A histidine stood on a strand of the target, close in sequence to an aspartate and a glutamate, offering a ring that could both pack and form hydrogen bonds. The target was a DUF6894 domain-containing protein from the Rhizobium/Agrobacterium group, and the binder was an antibody Fv. All structures and binding effects here were computed, not measured.

Target sequence: MTRYFFQIRRGGVTITDEEGDEFDSIDEAHANAIRAVRELLAARIKNGAMILDEHMEIRDETGALVVAVSFHDVIKRHLGR

Starting design: VH: QVQLQESGPGLVAPSQSLSITCTVSGFSLTYNGVNWVRQPPGKGLEWLGMIESDGDTYYNSALKSRLSISKDNSKSQVFLKMNSLHTDDTARYYCARGQSSFLDYWGQGTTVTVSS VL: DIVLTQSPASLSASVGETVTITCRASGNVGTELAWYQQKQGKSPQLLVYYASFLGDGVPSRFSGSGSGTQYSLKINSLQPDDFGSYYCQHGDSDLWTFGGGTKLEIK

A model of the two together, with the target as the first chain:
Amino acid sequence: MTRYFFQIRRGGVTITDEEGDEFDSIDEAHANAIRAVRELLAARIKNGAMILDEHMEIRDETGALVVAVSFHDVIKRHLGR
Amino acid sequence: QVQLQESGPGLVAPSQSLSITCTVSGFSLTYNGVNWVRQPPGKGLEWLGMIESDGDTYYNSALKSRLSISKDNSKSQVFLKMNSLHTDDTARYYCARGQSSFLDYWGQGTTVTVSS
Amino acid sequence: DIVLTQSPASLSASVGETVTITCRASGNVGTELAWYQQKQGKSPQLLVYYASFLGDGVPSRFSGSGSGTQYSLKINSLQPDDFGSYYCQHGDSDLWTFGGGTKLEIK
């Protein structure tokens, strides 16, 4: 179990994840990040909000960037190639 | 600690093929992609292509017919192959860890000279 | 395809000065723009990503700004170690490109 932190970069602003969550692997943390981004995108669409340039960063306990997930890339996968 | 290291042939004859191996450590190819970038002597950076974590590959359109990128996740290795070399392909070749739209860690690069 | 045009191609400045390097995109790239520093004989190093966020370990005297098609890298209080080349870069899900570079020489 390793703790990962999921923060959002949006228009020069950072929304931090102070608590983080524990996962057995980074692959599970990455899958969780993608699911979380899908939920946020679904909520944006439901509320009539624009989908902006946003990214979810997965950071480890040292604060190092492990992987960044682009909201635009996630929605593109659902639009086809 | 994230590291990437390129290993290539050094000197290659024109019309032959180039093969470079990028060995990575400190991260897994199952959640980050790797990009290839080259720099001819005294010139700027040129993006060659990338392989994403899921195995999808993308190439610079001007070079696509000559390039192939593959990987072996279990060996933590990414491979660049370029066919039909010309002297203009002389450059320093880098691999770099890709995030969604930027390259956060770079290898030291390997110089390839294409000369008869 | 997106083309990135950097200016100036080269410049000279004194230690302690503030310099600004610009990057113009041929189409809207949003925040998907990064800046790299390459010291002579070394690999490029990430300075800025998503247009305005500093890479890990990058000194705060570096800053990025811009949106749409116009972007800038600003270096406050120029140090001797800052000479070298600077590149902007755009990447999306399938196509990446670099600007032509800016060579910064310290007087």

Numbering runs sequentially along each chain. Antibody residues are marked heavy or light, and unmarked residues belong to the target.

## Trial 1: Glutamine and glutamate

Heavy Gln99→Leu in CDR-H3 came with light Glu32→Ser in CDR-L1. The glutamine had packed against Leu65, Val67 and Ala68 and hydrogen-bonded to the backbone of Val66 and Ala68. The glutamate had bonded to His55, near the like charge of Asp53.

The variant was predicted to be a far worse binder than the starting design. Leucine kept the packing without the backbone bonds, and serine made no lasting contact. Either polar loss could have been responsible.

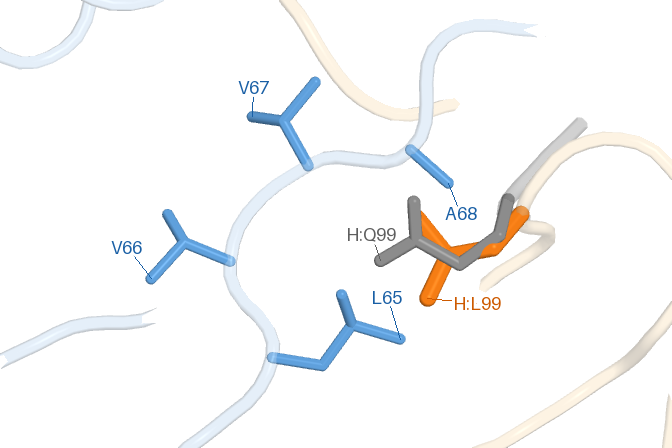
Heavy Gln99→Leu beside target Leu65 to Ala68, with the old side chain gray, the new one orange and the target blue. In every panel, a dashed line is a polar contact in that particular model; some don't hold up in repeat predictions, and the text doesn't count them.

## Trial 2: Threonine and phenylalanine

Light Thr31→Ser was paired with light Phe53→Asp in CDR-L2. The threonine had touched Asp53 and bonded to it through its own backbone, while the phenylalanine had lain against Arg9 and Gly12.

The pair severely hurt predicted binding. No reliable pose emerged, leaving the cause uncertain, though both changes removed nonpolar surface.

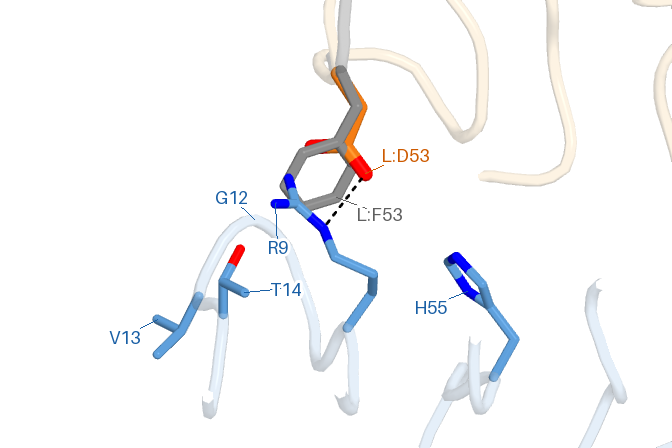
Light Phe53→Asp near target Arg9, Gly12 and Val13.

## Trial 3: Exchanging rings and acids

Light Phe53→Asp was tried with light Glu32→Tyr, replacing the ring on Arg9 and the acid bonded to His55.

The computed effect was strongly detrimental. Aspartate formed a salt bridge with Arg9, but tyrosine only grazed the target, and light Tyr50 lost its packing on Arg9. An exposed charge pair apparently could not repay these losses.

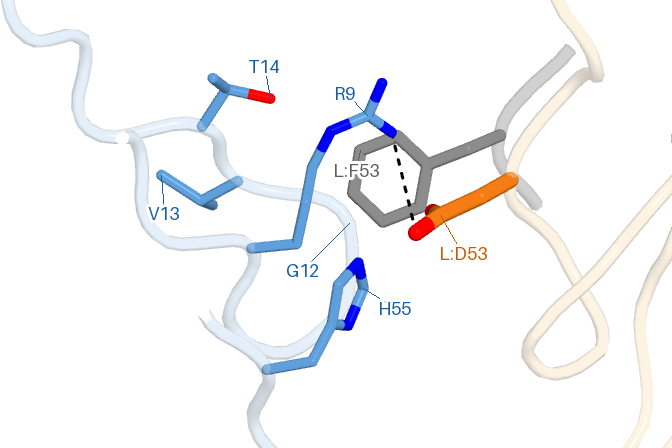
Light Phe53→Asp with target Arg9, Gly12 and Thr14.

## Trial 4: Neighboring tyrosines

The changes were light Tyr49→Arg and light Tyr50→Gln. The first tyrosine, a framework residue, had packed on Glu57 and hydrogen-bonded to Arg9, Glu57 and Arg59. The second had rested on Arg9 and His55.

The variant was a much poorer predicted binder than the running best, and could not be placed with confidence. Losing both rings while adding positive charge near target arginines may have been the cause.

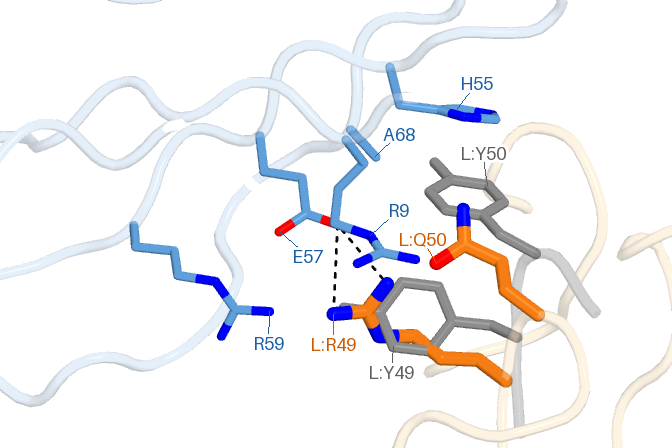
Light Tyr49→Arg and Tyr50→Gln facing target Arg9, His55, Glu57 and Arg59.

## Trial 5: Two hydroxyl groups

Heavy Thr30→Leu removed a CDR-H1 hydroxyl bonded to Asp27, and light Tyr49→His shortened the residue amid Arg9, Glu57 and Arg59.

Together they hurt modelled binding badly. Leucine found no steady partner and histidine only brushed Glu57, probably lacking the reach of tyrosine.

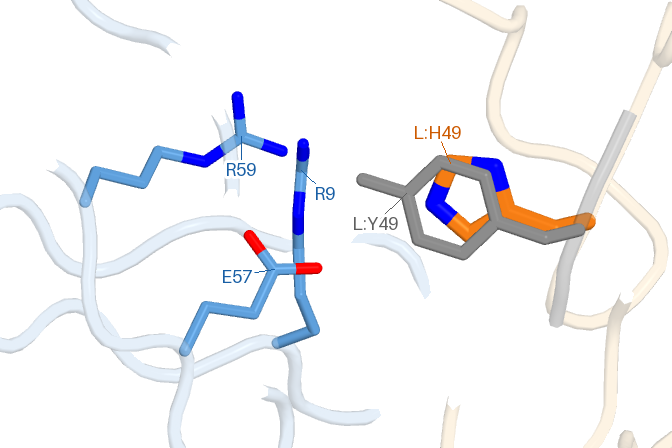
Light Tyr49→His opposite target Arg9, Glu57 and Arg59.

## Trial 6: Two aspartates

Heavy Asp104→Ser accompanied light Asp56→Gly. The heavy aspartate had scarcely met Leu65, whereas the light one had formed a salt bridge with Arg59.

The predicted effect was highly unfavorable, and no dependable pose was found. Glycine could not supply the salt bridge, though altered support for CDR-H3 was also a possible cause.

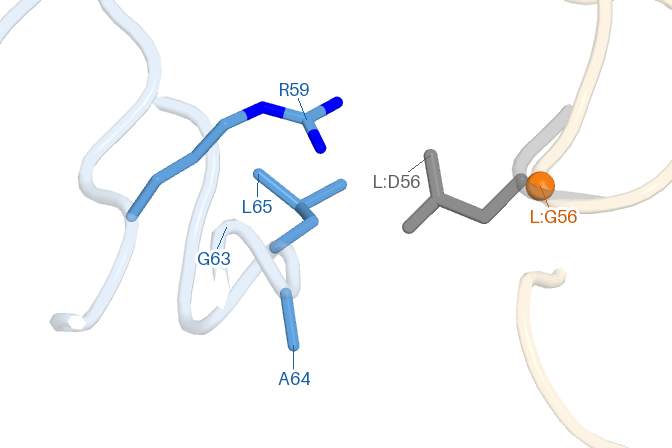
Light Asp56→Gly, overlaid on the earlier pose, near target Arg59 and Leu65.

## Trial 7: Serine and phenylalanine

Heavy Ser100→Arg replaced a small residue packed against Ser70, and light Phe53→Leu replaced the ring over Arg9 and Gly12.

The variant was expected to bind far more weakly than the running best. Its pose was unresolved, so crowding by arginine and loss of the flat ring remained conjectures.

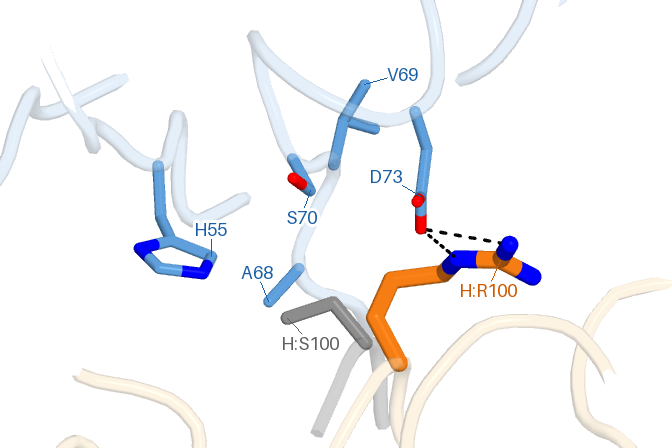
Heavy Ser100→Arg near target His55, Ala68 and Ser70.

## Trial 8: Two leucines

Heavy Leu103→Ile and light Leu95→Pro altered CDR-H3 and CDR-L3 residues that had no steady target contact.

The pair left predicted binding about the same and was not kept. Neither new residue engaged the target. Light Thr31 lost its packing on Asp53 and light Ser93 its bond to Lys76, suggesting that these contacts contributed little.

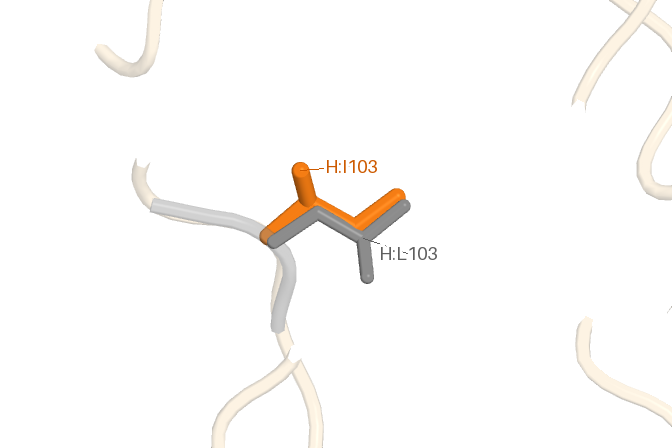
Heavy Leu103→Ile, with no target residue close enough to draw.

## Trial 9: Two aromatic residues

Heavy Phe102→Ile was combined with light Tyr49→His. The phenylalanine had packed on Leu65, and the tyrosine had linked Arg9, Glu57 and Arg59.

The modelled effect was severely detrimental, with no trustworthy pose. Histidine had already featured in a large loss, so isoleucine could not be judged separately.

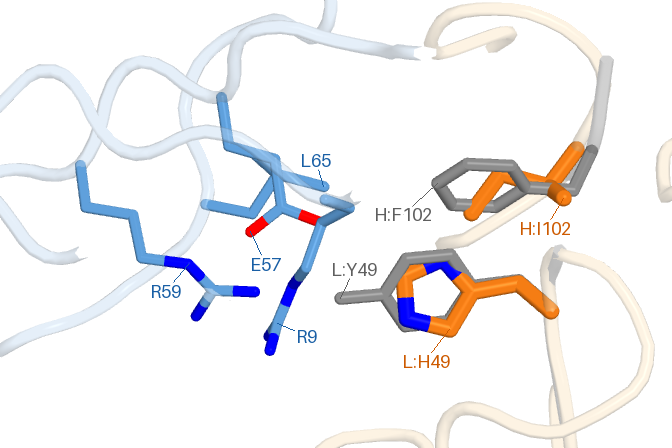
Light Tyr49→His and heavy Phe102→Ile, overlaid on the earlier pose, with target Arg9, Glu57, Arg59 and Leu65.

## Trial 10: Tyrosines in CDR-L1

Light Gly30→Tyr and light Glu32→Tyr replaced a glycine that skimmed Asp53 and the glutamate bonded to His55.

The variant was a worse predicted binder than the running best. Light Tyr30 packed on Leu52, while light Tyr32 packed on His55 and His72 and bonded to Ser70 and the His72 backbone. These gains did not explain the decline, but light Thr31 lost its backbone bond to Asp53, hinting at a displaced loop.

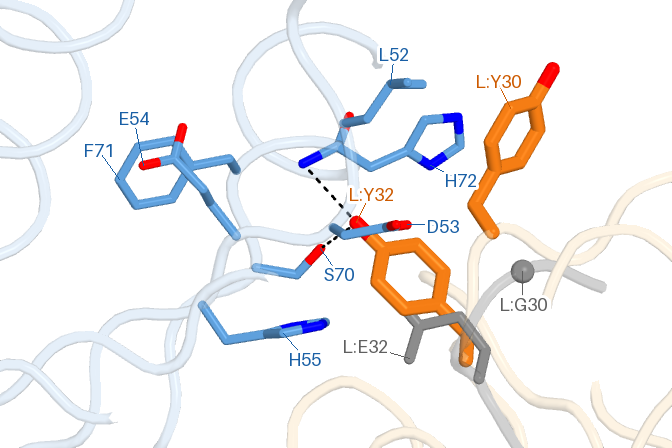
Light Glu32→Tyr and Gly30→Tyr among target Leu52, Asp53, His55, Ser70 and His72.

## Trial 11: Smaller polar residues

Heavy Thr30→Ser trimmed the residue bonded to Asp27, and light Tyr49→Asn replaced the ring packed on Glu57.

The changes hurt predicted binding. Serine preserved its bond, whereas asparagine made no lasting contact, pointing to the missing tyrosine as the likelier cause.

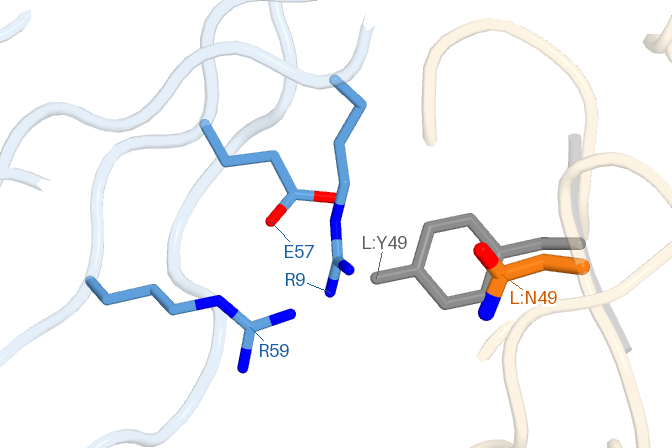
Light Tyr49→Asn across from target Arg9, Glu57 and Arg59.

## Trial 12: Branched side chains

Light Tyr50→Thr came with light Ser93→Ile. The tyrosine had covered Arg9 and His55, and the serine had bonded to Lys76.

The computed effect was sharply unfavorable. Threonine touched and bonded to Arg9 but no longer reached His55, while isoleucine lay against Asp73 and Lys76. Uncovering the histidine, or pressing a nonpolar group against charges, may have been costly.

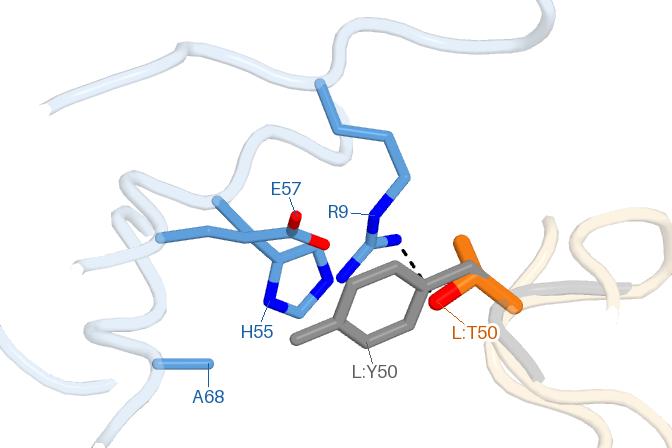
Light Tyr50→Thr near target Arg9 and His55.

## Trial 13: A larger ring and a shorter acid

Heavy Phe102→Trp enlarged the ring on Leu65, and light Glu32→Asp shortened the acid bonded to His55.

The variant was predicted to bind less well than the running best. Tryptophan packed on His55 and Ala68 instead, and aspartate barely reached His55. Heavy Ser100 gained a bond to His55, but heavy Gln99 lost its bond to the Val66 backbone, suggesting that the bulkier ring had disturbed CDR-H3.

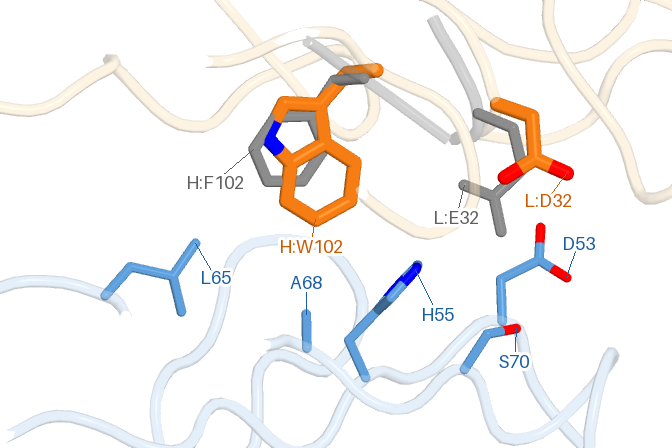
Heavy Phe102→Trp and light Glu32→Asp around target His55, Leu65 and Ala68.

## Trial 14: Position 31 in both chains

Heavy Tyr31→Leu was paired with light Thr31→His. The tyrosine had packed on Ile26 and Val66, and the threonine against Asp53.

The pair helped predicted binding and was carried forward in the new running best. Leucine settled against Ile26, His30 and Val67. Histidine kept the backbone bond to Asp53, added another through its side chain and touched Gly11. Heavy Ser100 and light Tyr50 gained bonds to His55, although heavy Asn32 lost its bond to the Val66 backbone. Better fit at either position could have explained the gain.

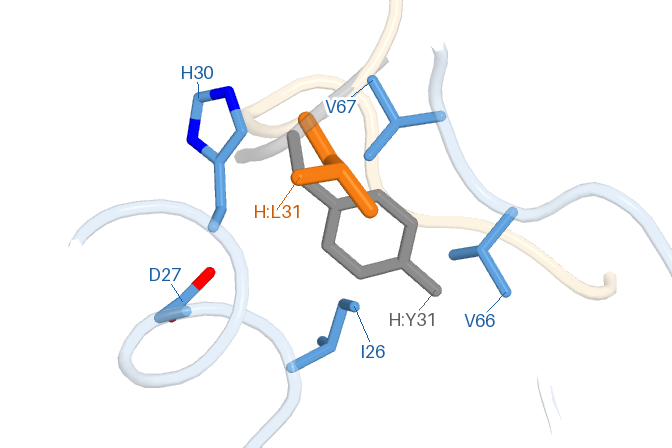
Heavy Tyr31→Leu beside target Ile26, His30, Val66 and Val67.

## Trial 15: The base of CDR-H3

Heavy Arg97→His and heavy Asp104→Glu altered an arginine bonded to the Leu65 backbone and an aspartate that grazed Leu65.

The effect on predicted binding was very damaging, and no credible pose remained. Such residues often pair to brace CDR-H3, so the loop's shape may have suffered along with the direct bond.

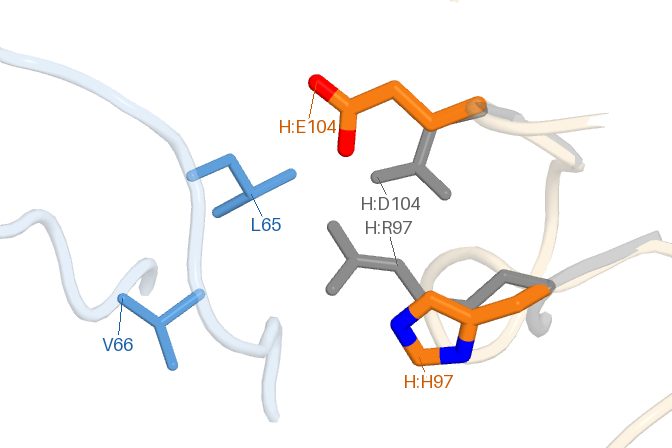
Heavy Arg97→His and Asp104→Glu, overlaid on the earlier pose, near target Leu65 and Val66.

## Trial 16: Leucine and glutamate

Heavy Leu31→Tyr reversed the earlier change against Ile26, His30 and Val67, while light Glu32→His replaced the acid bonded to His55.

The variant was a far worse predicted binder than the running best. Tyrosine resumed its old contacts. The new histidine bonded to Asp53, but light His31 lost its backbone bond there and its packing on Gly11, and heavy Ser100 let go of His55. Relieving the like-charge pairing apparently did not compensate, though the reversal may have shared the blame.

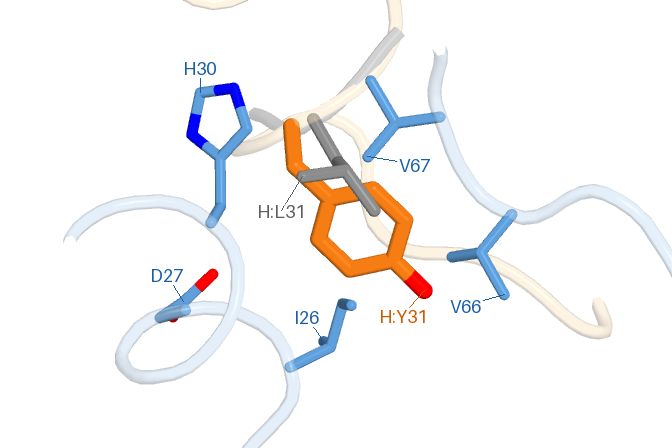
Heavy Leu31→Tyr beside target Ile26, His30 and Val66.

## Trial 17: The second loop of each chain

Heavy Glu52→Arg came with light Tyr50→Leu. In the running best, the glutamate had formed a salt bridge with Arg77, and the tyrosine had packed on Arg9 and His55 and bonded to the latter.

The changes improved modelled binding, and both were kept. Arginine paired with Asp73, despite lying near Arg77, which gained a salt bridge with heavy Asp56. Leucine still covered Arg9 and His55, and heavy Phe102 gained packing on Ala68. Light His31 lost its side-chain bond to Asp53, and light Ser93 its bond to Lys76. The rearranged charges and the leucine's fit were both plausible contributors.

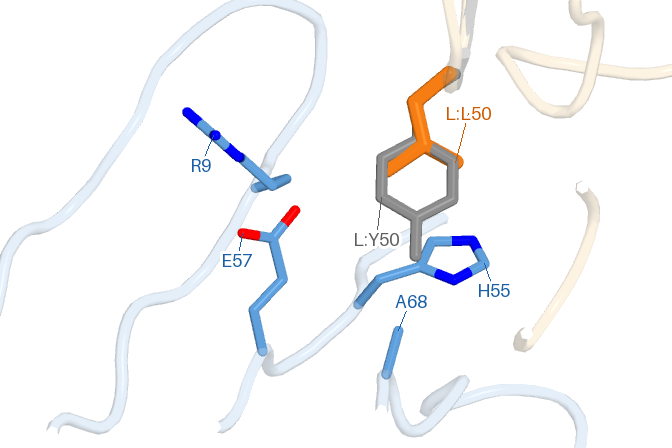
Light Tyr50→Leu against target Arg9 and His55.

## Trial 18: Asparagine and phenylalanine

Heavy Asn32→Gly removed a side chain that now only brushed Val66 and Val67, and light Phe53→His altered the ring over Arg9 and Gly12.

The predicted effect was strongly detrimental. Glycine made no steady contact, and histidine packed on and bonded to Arg9 but left Gly12. Reduced coverage or a more flexible CDR-H1 may have been responsible.

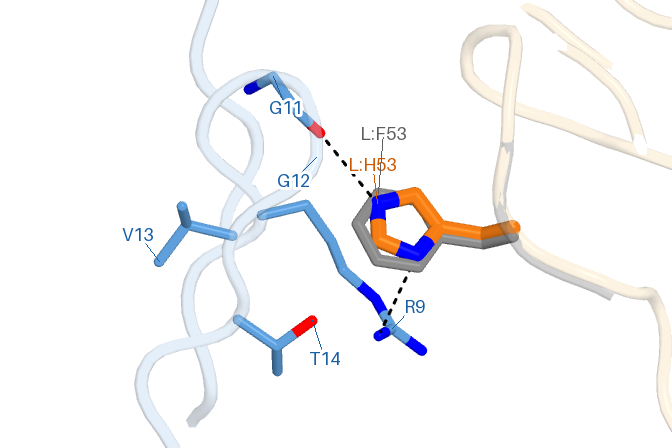
Light Phe53→His near target Arg9, Gly11 and Gly12.

## What the target favored

The best design came from trial 17 and carried heavy Tyr31→Leu, heavy Glu52→Arg, light Thr31→His and light Tyr50→Leu. It was predicted to bind far better than the start, with a confidently modelled interface.

Final design: VH: QVQLQESGPGLVAPSQSLSITCTVSGFSLTLNGVNWVRQPPGKGLEWLGMIRSDGDTYYNSALKSRLSISKDNSKSQVFLKMNSLHTDDTARYYCARGQSSFLDYWGQGTTVTVSS VL: DIVLTQSPASLSASVGETVTITCRASGNVGHELAWYQQKQGKSPQLLVYLASFLGDGVPSRFSGSGSGTQYSLKINSLQPDDFGSYYCQHGDSDLWTFGGGTKLEIK

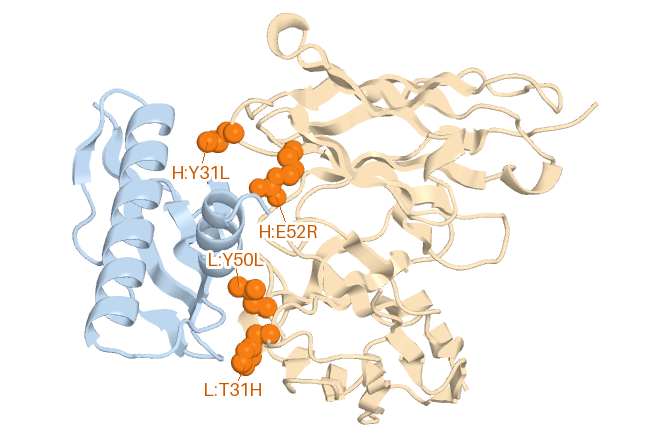
The whole complex, with the target pale blue, the binder pale orange and side chains differing from the start as orange spheres.

Because changes came in pairs, preferences at single positions remained inferences. Along Leu65 to Ala68, the predictions favored backbone hydrogen bonds from heavy Arg97 and Gln99, packing from heavy Phe102 and a small polar residue at heavy 100. Leucine at heavy 31 suited the patch of Ile26, His30 and Val67.

Around Arg9, His55, Glu57 and Arg59, they favored tyrosine at light 49, a side chain spanning Arg9 and His55 at light 50, phenylalanine at light 53 and an acid at light 56. Near Asp53, they favored histidine at light 31 and, despite the like charge, glutamate at light 32. The helical Asp73, Lys76 and Arg77 were met by complementary charges from heavy Arg52, light Asp94, and heavy Asp54 and Asp56, respectively.

The predictions argued against replacing light Tyr49, Phe53 or Glu32, adding bulk in CDR-H3, disturbing that loop's base, or giving up backbone hydrogen bonds for extra packing.